Nanobody mutations against a fungal molybdopterin synthase sulfur carrier subunit

The target, molybdopterin synthase sulfur carrier subunit: MPHFTVLYFASAKDAAKAESEKLDWSSGIDAAALTRLLVQLHPELDQVLKTSMFAVNMEYMDQDQSWTVQPGDEVAVIPPVSGG

The starting nanobody, numbered sequentially along its chain: QVQLQESGGGLVQAGGSLRLSCAASGHIDSDYVFGWFRQAPGKEREFVGAIRWSSGVTSYADSVKDRFTISRDNAKNTVYLEMNNLKPEDTAVYYCAAGGDYLLGGRQPGAYDYWGQGTQVTVSS

Structure prediction before any mutation:
């Protein structure tokens, strides 16, 4: 079964109660679909994801950039940096 | 602290292949990203590709995406750059870099804390 990995940073780590998670891959997982899946798995991520960015394989994804998850991808959930 | 040493550079004919090595000594944090950069005479240092140490996940500059492969061997503390179908425009000094900032460690040279001394790759036509 193909998989991909989600990495959780900062408040996303707290909301997911994990630093990483291996998920089953299926075709058609775009940013919106991934958001829904992650909120379904971790309801506390709902608020965090509203202001978070995704990075796929160490590359930030712009808000308007079209992308889908591929098998073996590493998708990072990156909330905004507060204070600093 | 990490020290990096590149090797494997040389002269190769266009269409040929080379494999560069970046041997790391010292403590490698699992969160480190290793990057390959290159600098041709009279040009700025250019991103080639990167690999996350723990996962082996890679990212590449568009210009090399179908021709270059980055890998690592955790047991040997070594990162590799396999370059295939080389072109004269690939001629440059190639640098290995390492840093701990996952989010900045892709394409920006300033995100990397440690650098090797570079190895020359020359591709003849």
């Amino acid at each position: 079964m193909p998989h991909f990995t989600v990495l959780y940073f900062a408040s996303a780590k707290d909301a997911a109660k994990a630093e990483s998670e291996k998920l089953d891959w299926s075709s058609g997982i775009d940013a919106a679909a991934l958001t829904r899946l992650l909120v379904q798995l971790h309801p506390e991520l709902d608020q965090v994801l509203k202001t978070s960015m995704f990075a796929v394989n160490m590359e930030y994804m712009d808000q308007d950039q079209s992308w889908t998850v591929q098998p073996g991808d590493e998708v990072a959930v990156i909330p905004p940096v507060s204070g600093g | 602290q990490v020290q990096l040493q590149e090797s494997g550079g040389g002269l190769v004919q266009a269409g040929g292949s080379l494999r560069l090595s970046c041997a790391a000594s010292g403590h490698i944090d699992s969160d480190y990203v290793f990057g390959w950069f290159r600098q041709a005479p009279g040009k700025e240092r250019e991103f080639v590709g990167a690999i996350r140490w723990s996962s082996g996940v890679t990212s590449y500059a568009d210009s090399v995406k179908d021709r270059f492969t980055i890998s690592r061997d955790n047991a040997k503390n070594t990162v590799y750059l396999e370059m295939n179908n080389l072109k004269p425009e690939d001629t440059a000094v190639y640098y290995c870099a390492a840093g701990g900032d996952y989010l900045l460690g892709g394409r920006q040279p300033g995100a990397y804390d440690y650098w090797g001394q570079g190895t020359q790759v020359t591709v003849s036509s």

All structures and effects described here were computed rather than measured, by predicting each complex and comparing the modelled interfaces.

Round 1. G105→R, in the binder's CDR3, left predicted affinity essentially unchanged. The glycine had made no consistent contact, whereas the arginine lay against target Y60, and binder Y102 picked up a hydrogen bond to target E74. These additions brought no clear benefit, so the starting design remained the baseline.

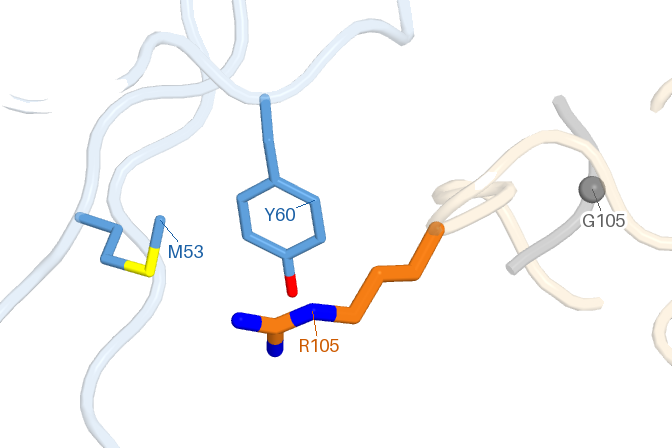
G105→R near target M53 and Y60, with the old side chain in gray, the new one in orange and target residues in blue. Each close-up shows one of several predicted models, with close polar atoms joined by dashes; only those that persist from model to model count as bonds in the text.

Round 2. With I51→Y + S55→H in CDR2, predicted affinity decreased. Binder I51 had only grazed target M58, while S55 had hydrogen-bonded to target E74. The variant could not be placed reliably on the target, so its contacts were unknown. Both replacements were bulkier and either might have been hard to accommodate. The pair was dropped.

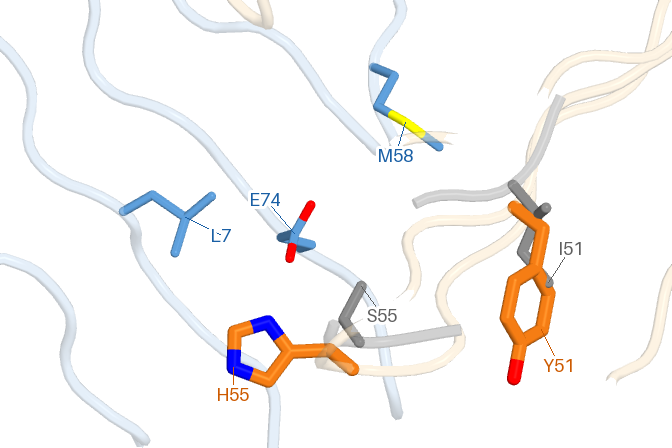
I51→Y + S55→H, shown with target L7, M58 and E74.

Round 3. I51→V + Y102→L also decreased predicted affinity and was discarded. Binder Y102 had rested on target L7, F9, M58 and A76, a hydrophobic patch well suited to a broad ring. No dependable binding mode emerged for the variant. Leucine may have covered that patch poorly, although the shortening of I51 could have contributed.

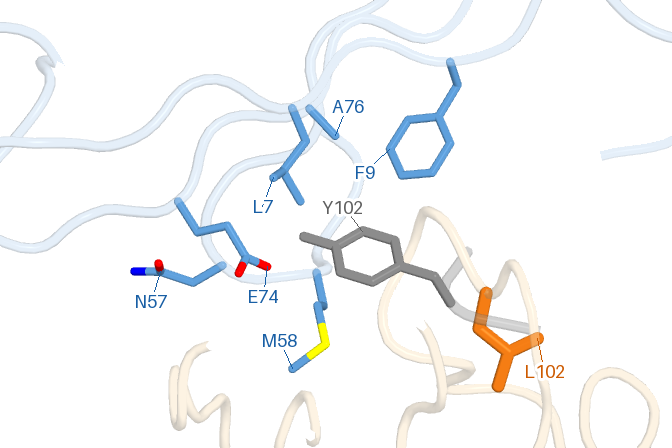
Y102→L among target L7, F9, M58 and A76.

Round 4. Predicted affinity fell with I51→R + V57→T, and the baseline stood. Binder V57 had packed against target N57 and E74, and threonine kept its shape while trading a methyl for a hydroxyl. Arginine put a long, charged chain at a position that usually faces the nanobody's core. That seemed the more disruptive change, but the variant's placement was uncertain and the effects could not be separated.

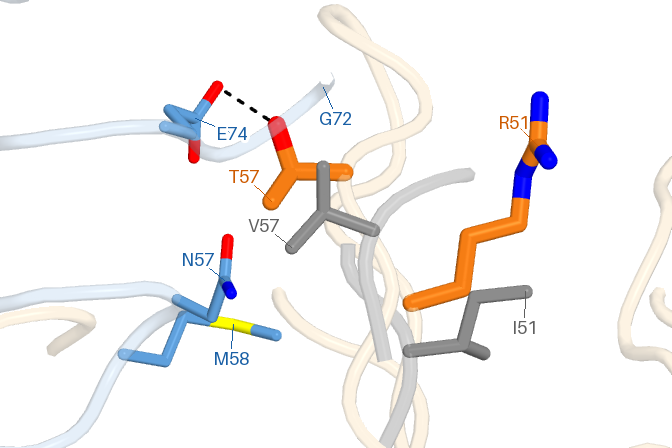
I51→R + V57→T beside target N57, M58 and E74.

Round 5. S55→H + Y102→F + R107→K lowered predicted affinity. The mutations altered the binder's hydrogen bond from S55 to target E74, its ring on the hydrophobic patch, and its salt bridge from R107 to target E59. Phenylalanine and lysine were conservative substitutions, yet the complex had no convincing pose. S55→H had also featured in round 2, making it a suspect without proving it responsible. None was kept.

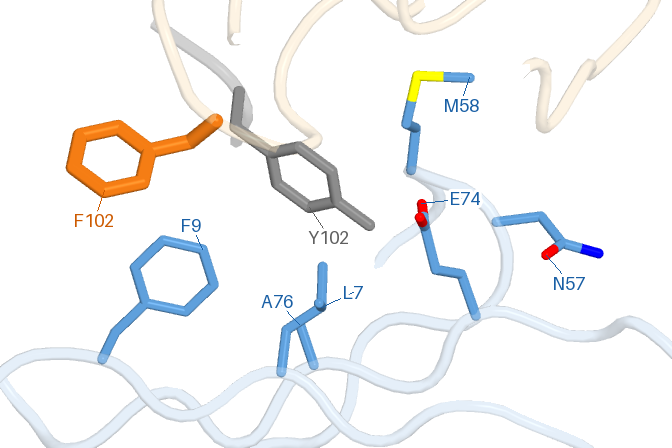
Y102→F laid onto the earlier pose, with target L7, F9, M58 and A76.

Round 6. L103→M made no appreciable difference to predicted affinity. The binder's leucine had touched target I78; the more flexible methionine kept that contact, reached F9 and A10, and hydrogen-bonded through its backbone to Y60. Elsewhere, binder A50 met target M58, S59 bonded to the backbone of target N57, and R107 packed against target E59. The contacts did not explain why this richer interface fared no better, and leucine stayed.

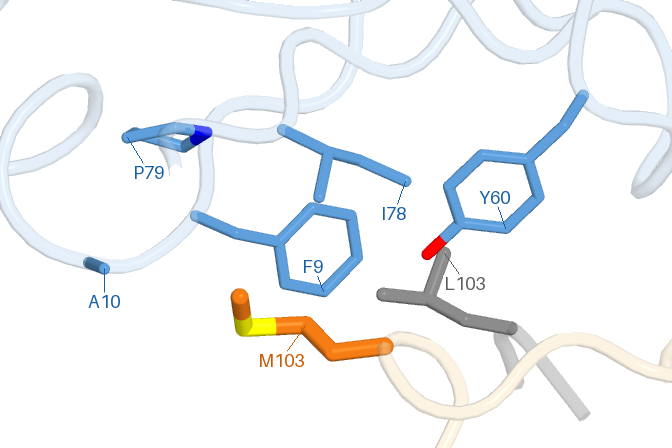
L103→M with target F9, A10, Y60 and I78.

Round 7. D101→Y + G105→R increased predicted affinity and became the baseline. Neither original residue had engaged the target consistently. Now the pose shifted, and binder Y101 settled on target L7, F9, A55, M58 and A76, with a hydrogen bond to the M58 backbone. Its neighbor Y102 left L7, M58 and A76 for A10 and I78, while binder R52 gained contact with target L7.

R105 only brushed target Y60, and it had been neutral alone in round 1. The tyrosine was therefore the likelier source of the gain, though it was never tried by itself. Replacing a carboxylate with a ring apparently let two adjacent tyrosines share a wider hydrophobic surface.

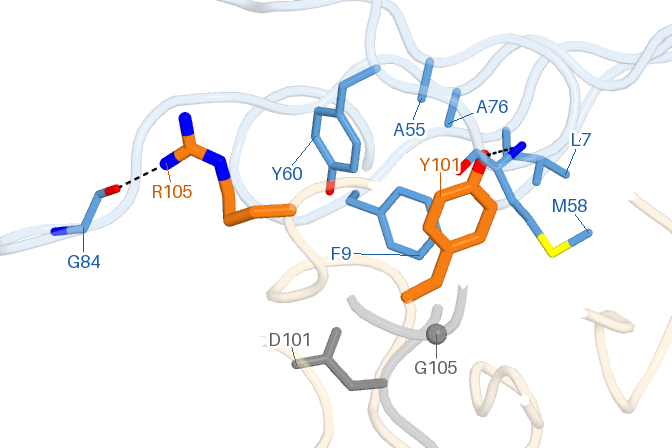
D101→Y + G105→R with target L7, F9, A55, M58, Y60 and A76.

Round 8. S55→T caused a large decrease in predicted affinity and was rejected. The binder's serine had hydrogen-bonded to target E74, and threonine still offered a hydroxyl, but the complex could no longer be modelled with confidence. The added methyl may have crowded the site or disturbed the CDR2 turn. Together with the histidine variants, this suggested little tolerance for anything larger than serine.

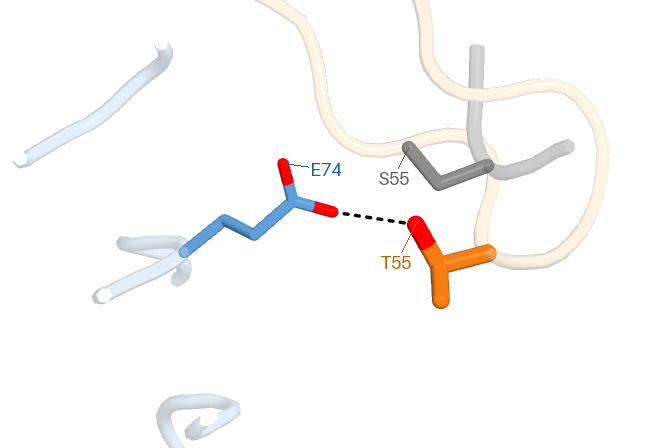
S55→T next to target E74.

Round 9. Predicted affinity dropped sharply with R52→E + V57→A + L104→K, so the baseline was retained. Binder R52 had packed on target L7 and formed a salt bridge with E74, V57 had lain against target N57 and E74, and the L104 backbone had bonded to target Y60. The variant found no reliable pose. A glutamate facing E74 would be expected to turn attraction into repulsion, though the smaller alanine and the new lysine may have added to the loss.

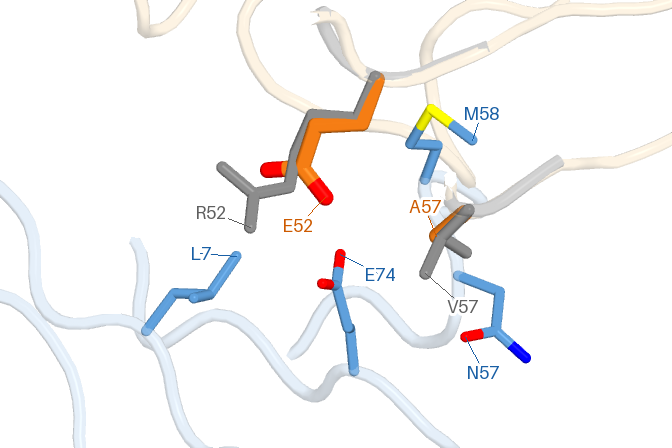
R52→E + V57→A laid onto the earlier pose, near target L7, N57 and E74.

Round 10. Y102→G on its own produced a steep fall in predicted affinity. In the baseline, this binder tyrosine packed against target F9, A10, I78, P79 and V81 and hydrogen-bonded to the backbone of P79 and P80. Glycine removed the whole side chain and probably loosened CDR3 as well, and no credible pose remained. The tyrosine was kept.

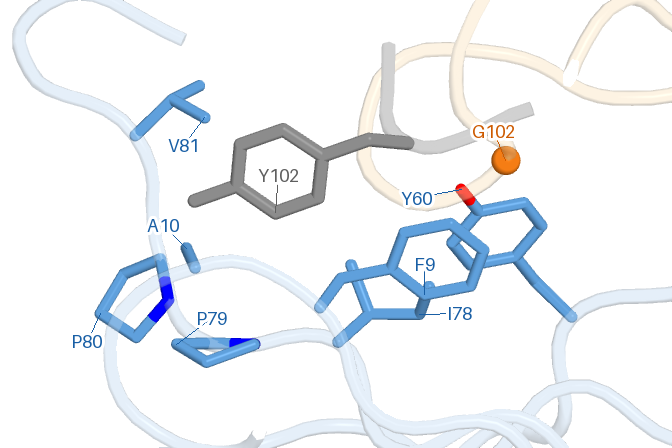
Y102→G laid onto the earlier pose, with target F9, A10, I78, P79, P80 and V81.

Round 11. L103→F raised predicted affinity and was carried forward. The binder's leucine had packed on target V81, whereas the phenylalanine had no consistent contact in this model, so the contacts did not account for the gain. The ring may have helped organize CDR3 beside the two tyrosines.

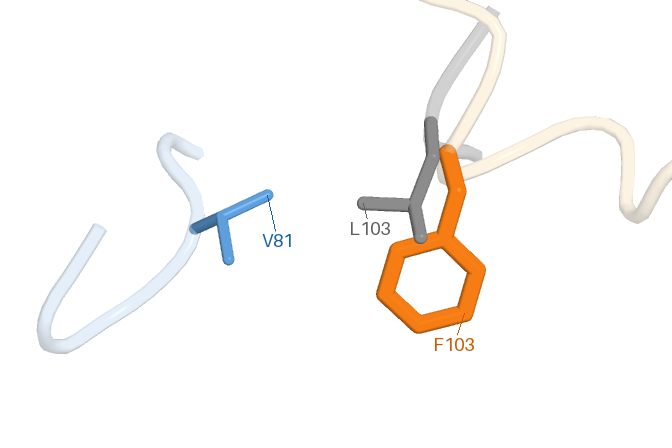
L103→F near target V81.

Round 12. T58→H + G106→W + R107→Y decreased predicted affinity greatly. Binder T58 had been at the margin of target N57 and M58, G106 had skimmed target Y60, and R107 had supplied the salt bridge to target E59. The variant's orientation on the target was unresolved. Loss of the charge pair and crowding by tryptophan were both plausible causes, and all three mutations were discarded.

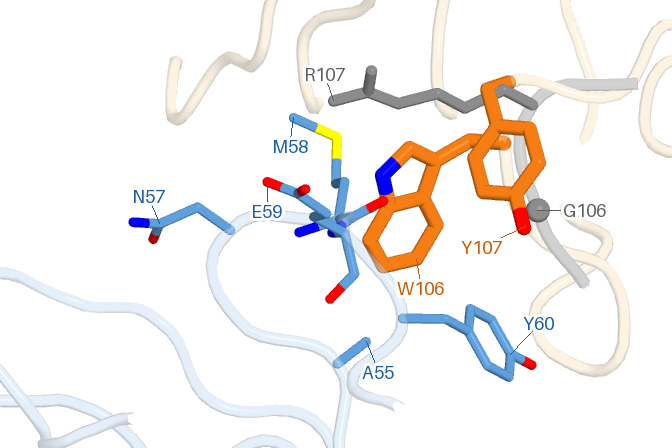
G106→W + R107→Y laid onto the earlier pose, with target M58, E59 and Y60.

Round 13. A large decrease in predicted affinity followed D31→G + Y102→Q, which was not kept. Binder D31, in CDR1, gave up only a glancing contact with target F9. Q102 still reached F9 but lost the tyrosine's packing on A10, I78, P79 and V81, along with its hydrogen bonds to the target backbone. Binder Y101 also left target A55, while S59 gained contact with target M58. As in round 10, the missing ring seemed the main problem, and a polar amide was apparently no substitute.

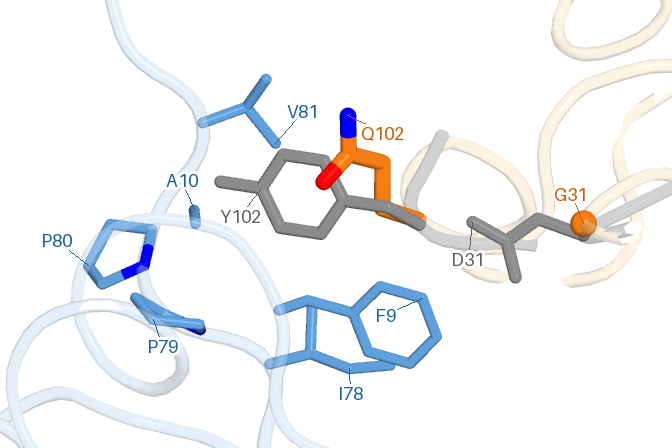
D31→G + Y102→Q with target F9, A10, I78, P79 and V81.

Round 14. G106→V left predicted affinity about where it was. In place of the glycine's faint contact with target Y60, the valine packed on target M58, and binder S59 formed a hydrogen bond to target E59. A modest hydrophobic side chain evidently fitted here, but it was not enough to displace the baseline.

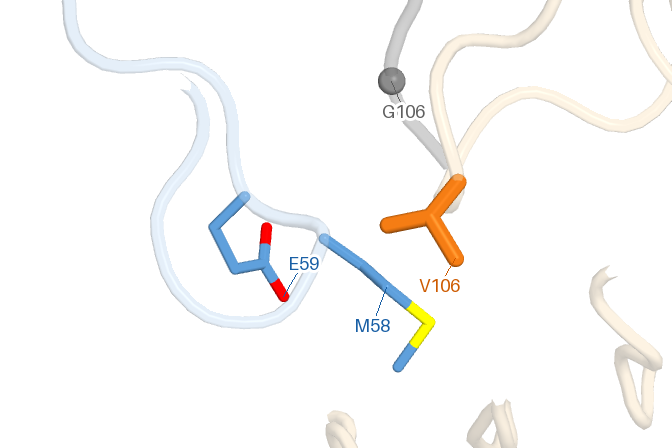
G106→V beside target M58 and E59.

Round 15. G106→V + G110→N likewise had no clear effect on predicted affinity. Binder V106 again met target M58, and S59 both bonded to and packed against target E59. Binder position 110 made no stable contact as either glycine or asparagine, consistent with its adding little. The baseline was unchanged.

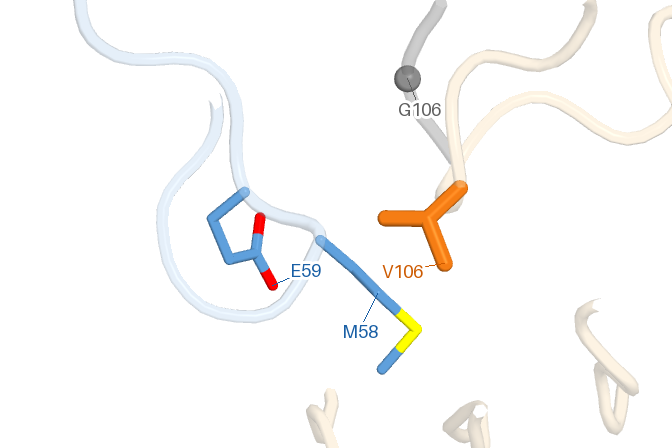
G106→V, from the double mutant, with target M58 and E59.

Round 16. With G100→D + G106→V + A111→S, predicted affinity increased, giving a new baseline. Binder V106 and S59 made the same contacts as in round 15, and Y101 lost its contact with target A55. Binder positions 100 and 111 had no consistent target contact before or after. Because valine alone had been neutral, the gain seemed to require D100, S111 or both. They might have stabilized the shape of CDR3, but the interface offered no direct explanation.

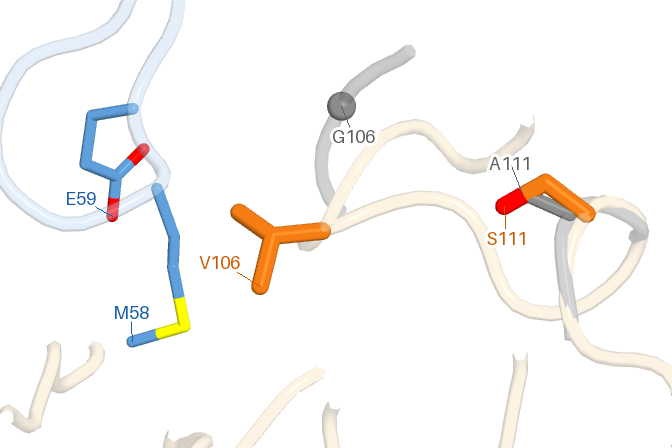
G106→V + A111→S, shown with target M58 and E59.

Round 17. R52→L + V57→F sharply reduced predicted affinity and was rejected. Binder L52 only grazed target L7, M58 and E74, and the salt bridge to E74 was gone. F57 still packed on target N57 and E74, but binder A50 lost its packing on target M58, and S59 its packing on target E59. As in round 9, removal of the arginine's positive charge was a likely cause, although the bulky phenylalanine could also have displaced neighboring residues.

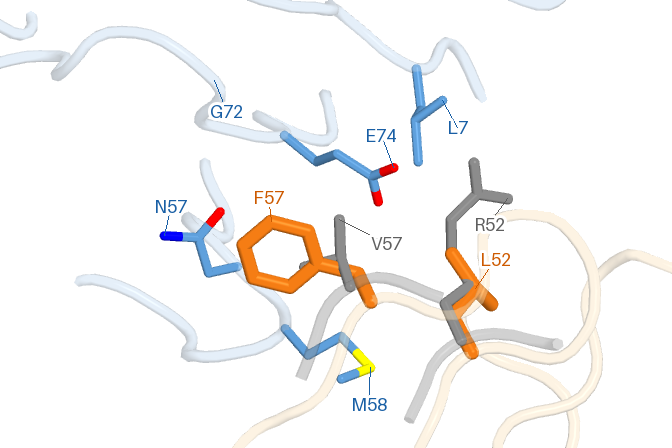
R52→L + V57→F with target L7, N57, M58 and E74.

Round 18. V57→I was neutral for predicted affinity. The binder's isoleucine packed against target N57 and E74 just as valine had, suggesting room for an extra carbon but nothing to gain from it. Valine was retained.

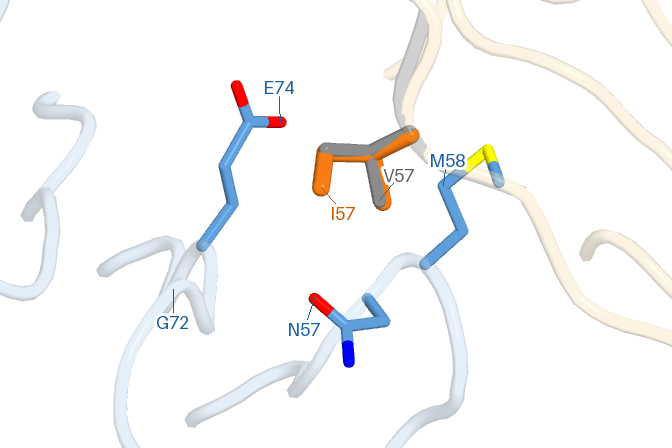
V57→I against target N57 and E74.

The best design was the baseline from round 16, carrying G100→D + D101→Y + L103→F + G105→R + G106→V + A111→S. Its interface was modelled confidently, and its predicted affinity was far higher than that of the starting nanobody.

Its sequence: QVQLQESGGGLVQAGGSLRLSCAASGHIDSDYVFGWFRQAPGKEREFVGAIRWSSGVTSYADSVKDRFTISRDNAKNTVYLEMNNLKPEDTAVYYCAAGDYYFLRVRQPGSYDYWGQGTQVTVSS

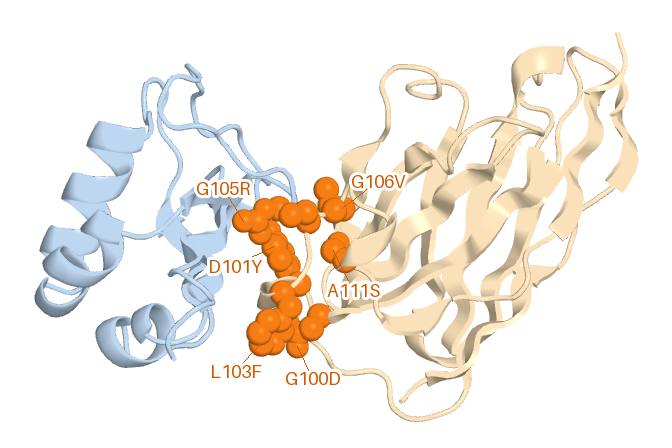
The final complex, with the target in pale blue, the binder in pale orange and side chains that differ from the start as orange spheres.

Above all, the predictions favored adjacent CDR3 tyrosines on the target's hydrophobic surface. Binder Y101 covered target F9, M58 and A76, while Y102 extended across F9, A10, I78, P79 and V81, and each also hydrogen-bonded to the target backbone. Phenylalanine was preferred to leucine at binder position 103 and reached target V81 in the final model. Small nonpolar binder residues, V33, A50 and V106, surrounded target M58, and R105 rested on target Y60, though neither V106 nor R105 helped alone.

The favored design also paired each of two target glutamates with an arginine and a serine: E74 with binder R52 and S55, and E59 with binder R107 and S59. Valine or isoleucine served equally at binder position 57. The clearest things to avoid were stripping the ring from Y102 and enlarging S55. Variants that replaced R52, R107 or I51 also had lower predicted affinity, but always carried other mutations. Additional contacts were often neutral, and some predicted gains came without an obvious new contact, so the shape of CDR3 probably mattered alongside the residues that met the target.